The binder covers a patch of helix, strand and loop on a B box-type domain-containing protein from a Thermoprotei archaeon, where hydrophobic side chains lie among charged ones. It is an 85-residue minibinder that makes contact mainly through its N-terminal loop and helices 1 and 4. All structures and outcomes here are computed predictions, and none was measured.

Target sequence: MECEICGNSVKVVNVCKICGRVVCSYDFNKSKNICLACEMALCEICGTYLSIGYCKKCERLICEDCSVKVGAEYICRECMRYDHEKR

Starting binder sequence: PPNDIKKKSKKEQFQILKKQAKKLAEDDPELKKLVDEFIDAAENEVEKAADKLKKMKKAAEEHPDDKDYKIAASILLVMLRLVRN

This is the structural model for those sequences.
């Protein structure tokens, strides 16, 4: 089988829970059952869902659940709390 | 041993995501066009890449039943951060 990330021929394959790609163990996160590409795209606040944008304040990748939309921009829940505390 | 993404260069991370986005879109001509246009912009005219991502995100809203569009949008979002940072 050929790894869909690195292209190497491998005997042991893993299937990404999010995108369904078949990848070698070198390009797979066994704790989350996701491939390297999907792991790179996860929300940096919760680590669970795919990101939909950047936080305007900290530039972290954030998912719908961890973001507040302010006009055309997103602010993460952690930066919203910080702004509120900083009156 | 698992691959540590943090040890890969930004160029290597970008190429990984590029391969994944192209593979994800290979069977859907509309998705493929959106992905290919973003990649071309990200590699050649970075300031236009954000507009191409906007088009990708709009397409994902228009295809709520096709998870590949949201996955592609998230992959392209990371690619944009890599080329801007």
């Amino acid at each position: 089988m050929e790894c869909e990330i690195c292209g190497n021929s491998v005997k042991v394959v893993n299937v990404c829970k999010i995108c369904g790609r078949v990848v070698c163990s070198y390009d797979f996160n066994k704790s989350k059952n996701i491939c390297l590409a999907c792991e790179m795209a996860l929300c940096e606040i919760c680590g669970t869902y795919l990101s939909i944008g950047y936080c305007k304040k900290c530039e972290r990748l954030i998912c719908e659940d961890c973001s507040v939309k302010v006009g055309a921009e997103y602010i993460c829940r952690e930066c919203m709390r910080y702004d509120h505390e900083k009156r | 041993p698992p691959n540590d993404i943090k040890k890969k260069s930004k160029k290597e991370q970008f190429q990984i995501l590029k391969k994944q986005a192209k593979k994800l879109a290979e069977d859907d001509p509309e998705l493929k066009k959106l992905v290919d246009e973003f990649i071309d912009a990200a590699e050649n005219e970075v300031e236009k890449a954000a507009d191409k991502l906007k088009k990708m995100k709009k397409a994902a809203e228009e295809h709520p039943d096709d998870k590949d569009y949201k996955i592609a949008a998230s992959i392209l979002l990371v690619m944009l951060r890599l080329v801007r940072n």

Each candidate alters the incumbent, the best design so far. Residues are the binder's unless marked as the target's.

S74, in helix 4, rests against target L50 and hydrogen-bonds to the backbone of target S51. What does S74->E do?

Predicted affinity decreases sharply, and the model cannot place the binder reliably. Glutamate is probably too large for this spot, and its charge may be costly to bury.

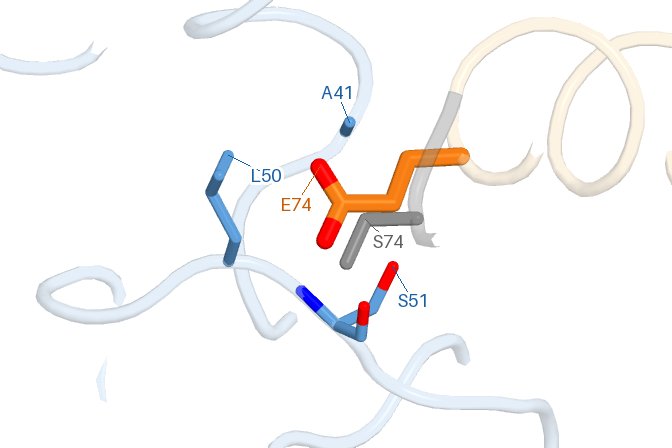
S74->E near target A41, L50 and S51, with the old side chain gray, the new one orange and target residues blue. These views use one predicted model apiece and draw its polar contacts as dashes; only those that persist from model to model count as bonds in the text.

Loop residue K8 has no steady contact. In helix 4, L77 covers target S51 through Y54 and L61, while R81 meets target Y54 and L61 and forms a salt bridge with target E44. How does K8->V/L77->M/R81->M fare?

It is predicted to be strongly deleterious. No dependable complex emerges, and no single change can be blamed.

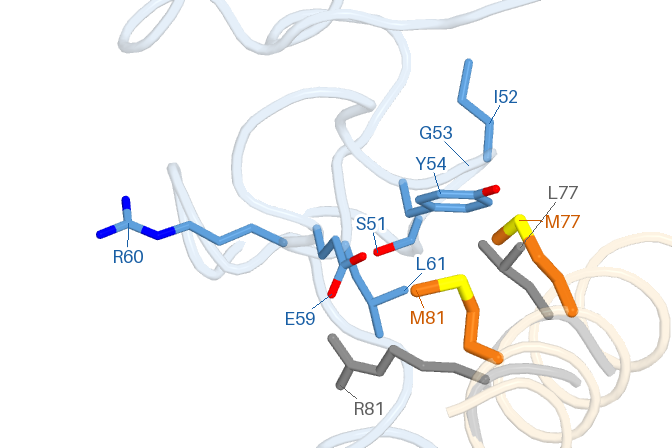
L77->M/R81->M beside target I52, Y54 and L61.

K23, in helix 1, leans on target R21 and shares a backbone hydrogen bond with it. Does K23->I matter?

The change is predicted to be neutral and is not kept. I23 only grazes target E4, suggesting that the lysine's contact is dispensable.

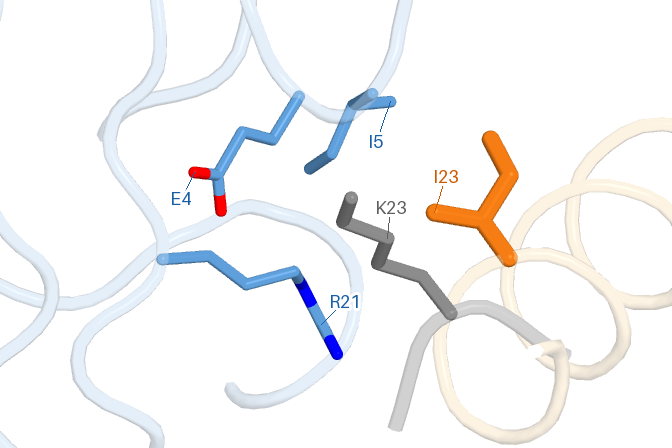
K23->I with target E4, I5 and R21.

Loop residue I5 touches target L36 and M40. In helix 1, L17 touches target A37 and M40, and L24 brushes target R21. What follows from I5->E/L17->F/L24->I?

Predicted affinity decreases. F17 keeps the same partners and I24 reaches target C19, but E5 makes no lasting contact. Lost hydrophobic cover over target L36 and M40 is one plausible cause.

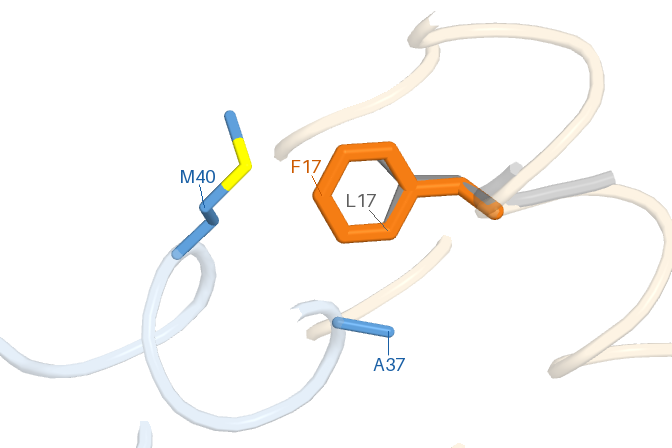
L17->F beside target A37 and M40.

Q13, in helix 1, lies against target M40. What about Q13->K?

Predicted affinity increases, and this candidate becomes the incumbent. K13 still meets target M40, now joined by I16, while N3 trades a backbone hydrogen bond with target Y26 for one to target F28. The benefit may come from this resettling.

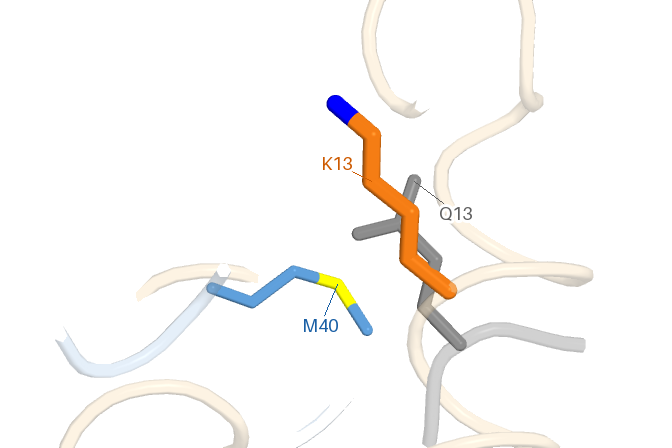
Q13->K next to target M40.

In helix 1, K19 skims target I5 and Q20 contacts target R21 and A37, while L77 lies along the target strand around Y54. How does K19->R/Q20->M/L77->R compare?

It is predicted to improve binding, and all three changes carry forward. R19 hydrogen-bonds to the backbone of target I5, M20 nestles among target I5, C19, R21 and A37, and R77 bonds to the backbones of target S51 and I52. Either fuller nonpolar packing or the new hydrogen bonds could be responsible.

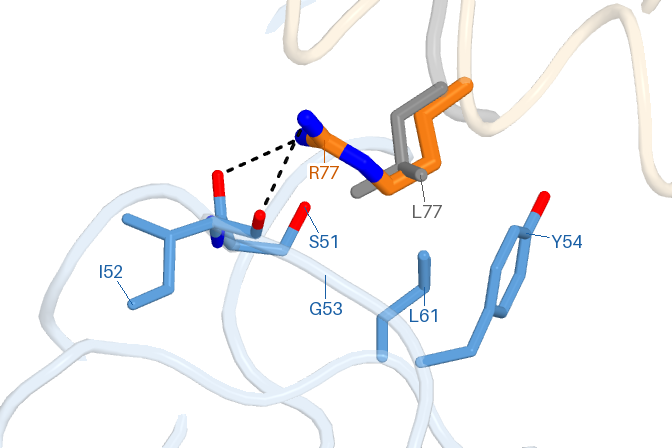
L77->R with target S51 through Y54 and L61.

V78, in helix 4, sits against target M40 and A41. What happens when V78->I adds one carbon?

By the model, this candidate is far less likely to bind, and it finds no convincing placement. The space apparently fits valine with little to spare.

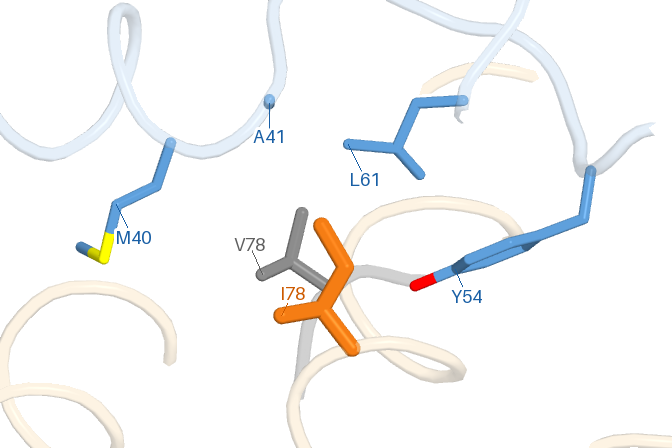
V78->I among target M40, A41, Y54 and L61.

In the loop, N3 hydrogen-bonds to the backbones of target S25 and F28 and touches target Y26 and L36. What is the effect of N3->A?

Predicted affinity is about unchanged, so the incumbent stays. A3 retains only target L36; perhaps these hydrogen bonds offer little advantage over bonds to water.

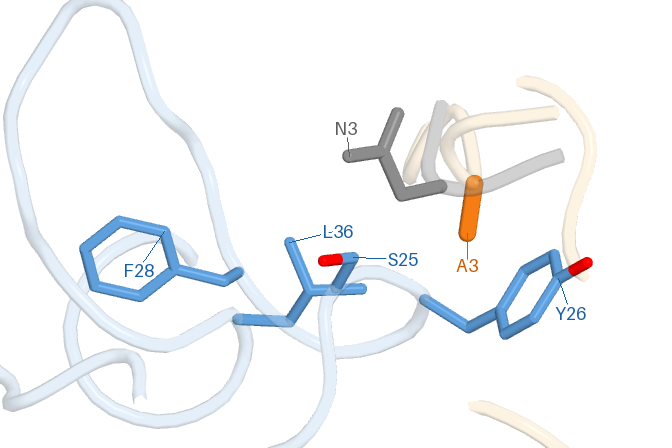
N3->A near target S25, Y26, F28 and L36.

N3 holds the target loop around Y26, M20 meets target I5, C19, R21 and A37, and V78 abuts target M40 and A41. Where does N3->I/M20->A/V78->I lead?

It is predicted to impair binding severely, leaving no trustworthy arrangement. V78->I did similar damage alone and may suffice, so little can be learned about the other changes.

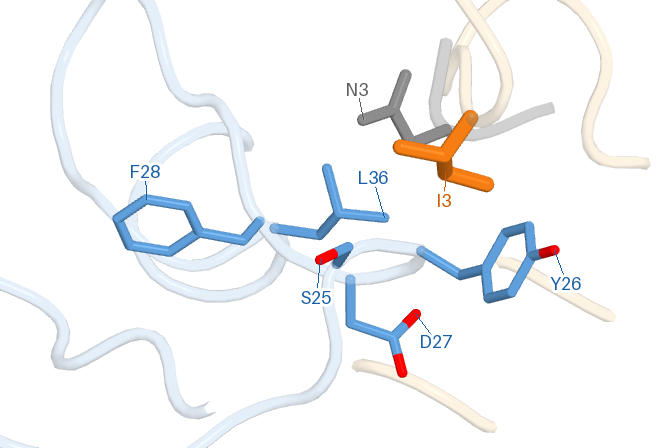
N3->I beside target S25 through F28 and L36.

M20 lies by target C19 and A37. In helix 4, I71 contacts target I18, C19 and L50, and S74 contacts target L50 and S51. What comes of M20->F/I71->L/S74->W?

Predicted affinity decreases greatly. F20 and W74 keep their predecessors' partners, whereas L71 keeps only target C19. Crowding by the rings or thinner packing at position 71 could explain it.

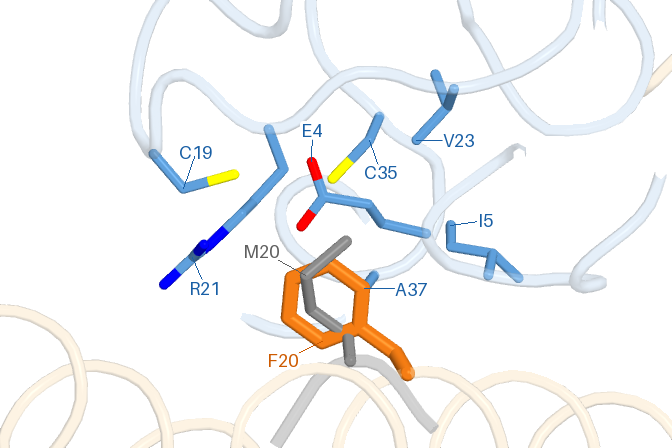
M20->F among target I5, C19, R21 and A37.

L80, in helix 4, only just reaches target Y54. Does L80->I make a difference?

It is predicted to be neutral, and leucine stays. I80 has no persistent contact, which suggests a peripheral position.

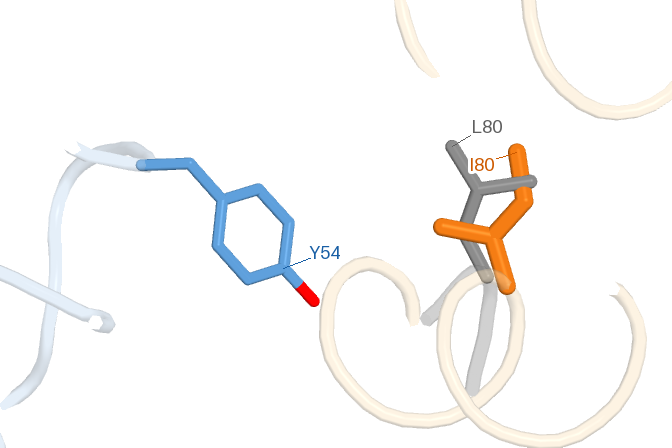
L80->I near target Y54.

What if I71->Q replaces the isoleucine lying on target I18, C19 and L50?

The change is predicted to be deleterious. Q71 retains only target L50, and M20, S74 and R77 also lose packing. A polar amide seems poorly suited to this hydrophobic patch.

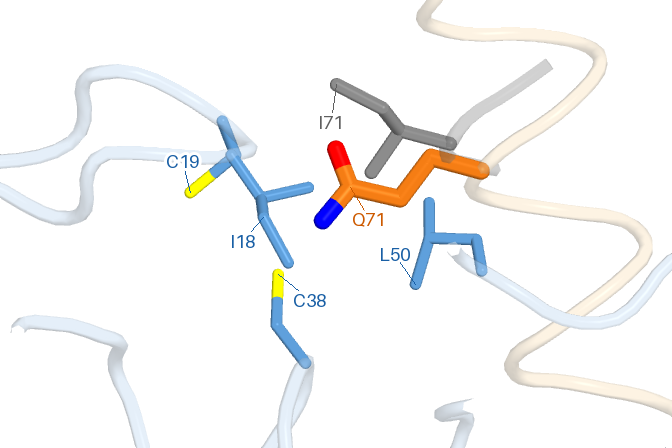
I71->Q with target I18, C19, C38 and L50.

K57, in helix 3, grazes target I52. R77 grips the target backbone around I52, and R81 pairs with target E44. How does K57->R/R77->E/R81->L do?

By the model, it is less likely to bind. R57 remains marginal, E77 touches only target G53, and L81 meets target Y54 and L61 without polar bonds. Glutamate's inability to donate hydrogen bonds to backbone carbonyls may contribute.

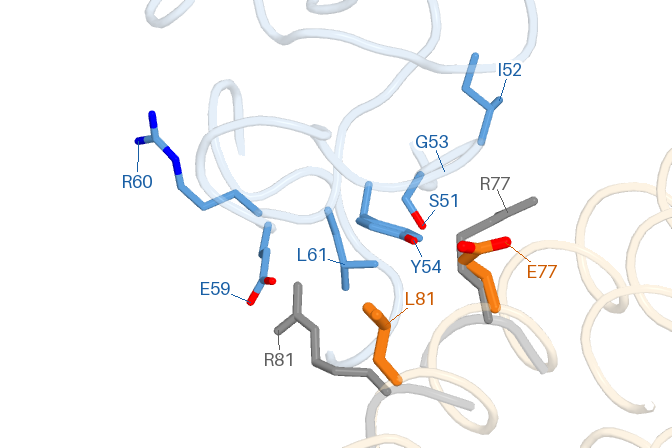
R77->E/R81->L near target G53, Y54 and L61.

I16, in helix 1, contacts target I5, A37 and M40, while K57 skims target I52 and R77 follows the same strand. What results from I16->S/K57->V/R77->M?

A large decrease in affinity is predicted. S16 and V57 scarcely reach the target, and M77 keeps most of the packing but loses the hydrogen bonds to target S51 and I52. The losses at 16 and 77 may both matter.

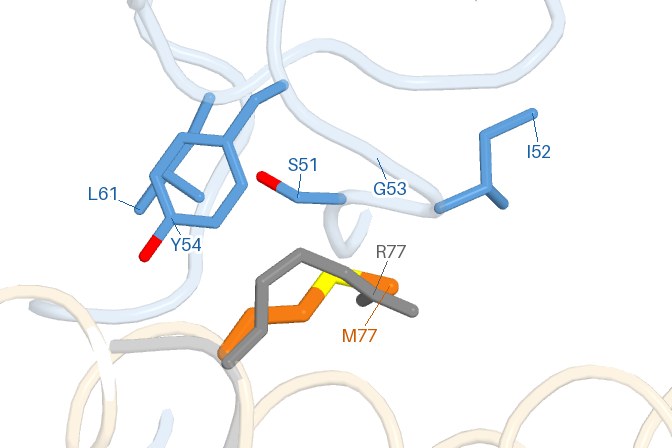
R77->M alongside target S51 through Y54 and L61.

F14, in helix 1, has no stable contact. S74 meets target L50 and S51, and R81 engages target E44, Y54, E59 and L61. What does F14->M/S74->A/R81->H bring?

The combination is predicted to be beneficial and becomes the incumbent. M14 stays off the interface, A74 keeps target L50, H81 keeps target Y54, and I16 gains target L36. The salt bridge and several hydrogen bonds disappear, so the contacts do not readily explain the gain.

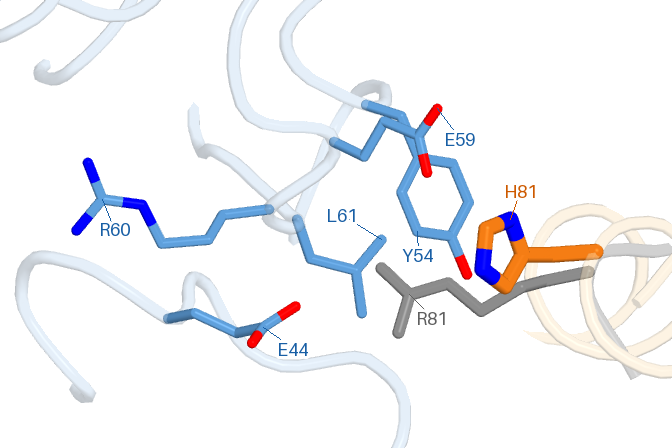
R81->H with target E44, Y54, E59 and L61.

I16 now touches target I5, L36, A37 and M40. How does the interface respond to I16->Q?

The change is predicted to impair binding. Q16 keeps target I5 and M40 and hydrogen-bonds to target D27, but gives up target L36 and A37. The new bond apparently cannot repay the lost hydrophobic packing.

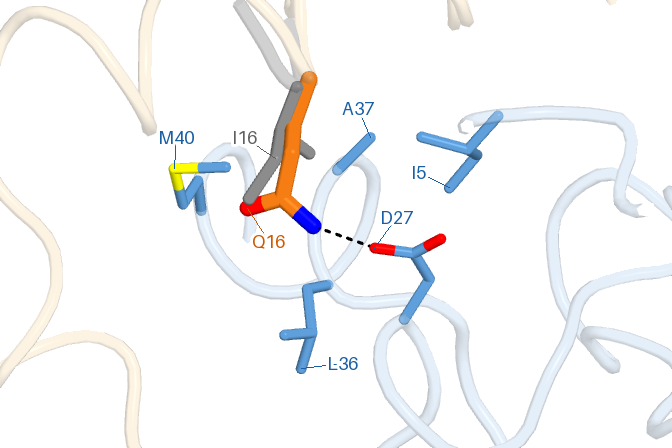
I16->Q among target I5, D27, L36, A37 and M40.

D68, in helix 4, forms a salt bridge with target R21. What happens with D68->Y?

Predicted affinity increases, and the change is kept. Y68 hydrogen-bonds to target R21, which gains a salt bridge with binder E26, although E26 also nears the like-charged target E4. The arginine may be better accommodated in this arrangement.

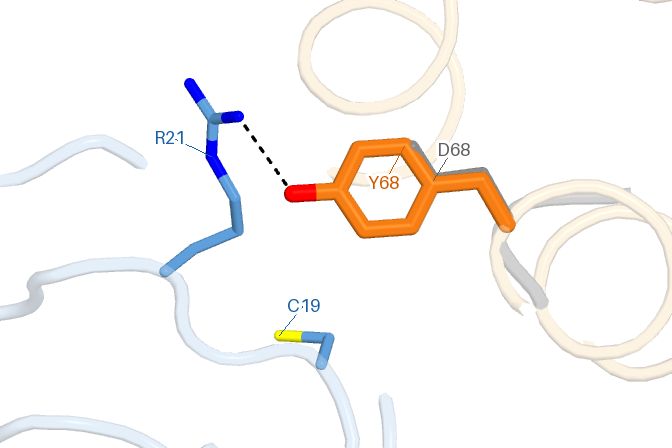
D68->Y beside target C19 and R21.

The best design overall carries Q13->K/F14->M/K19->R/Q20->M/D68->Y/S74->A/L77->R/R81->H. It is predicted to bind far better than the start, with a confidently modelled interface.

Its sequence: PPNDIKKKSKKEKMQILKRMAKKLAEDDPELKKLVDEFIDAAENEVEKAADKLKKMKKAAEEHPDDKYYKIAAAILRVMLHLVRN

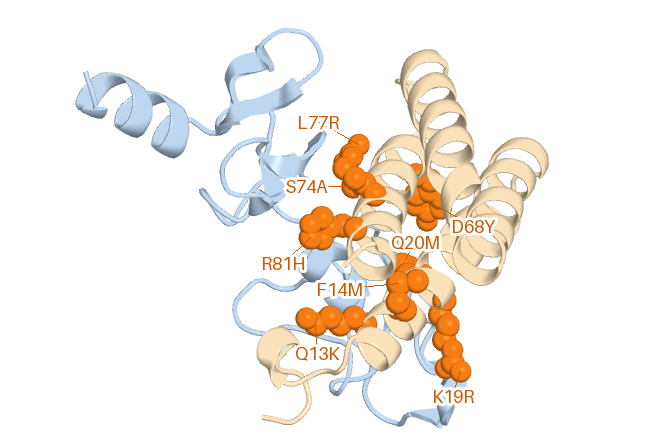
The final complex, with the target pale blue, the binder pale orange and side chains that differ from the start as orange spheres.

The predictions favor a hydrophobic center, with binder I5, I16 and L17 over the target's L36, A37 and M40, and binder M20 and I71 around target C19. Single changes support nonpolar side chains at 16 and 71 most directly. Compact residues are preferred nearby: alanine or serine at 74, against target L50, and valine at 78, against target A41.

Around that center, the predictions favor lysine at 13, tyrosine at 68 facing target R21, arginines at 19 and 77 bonding to the target backbone, and histidine at 81 on target Y54, though the arginines and histidine are tested only in combinations. They argue against glutamine at 16 or 71, glutamate at 74 and isoleucine at 78, and less conclusively against acidic residues at 5 or 77 and large rings at 20 or 74.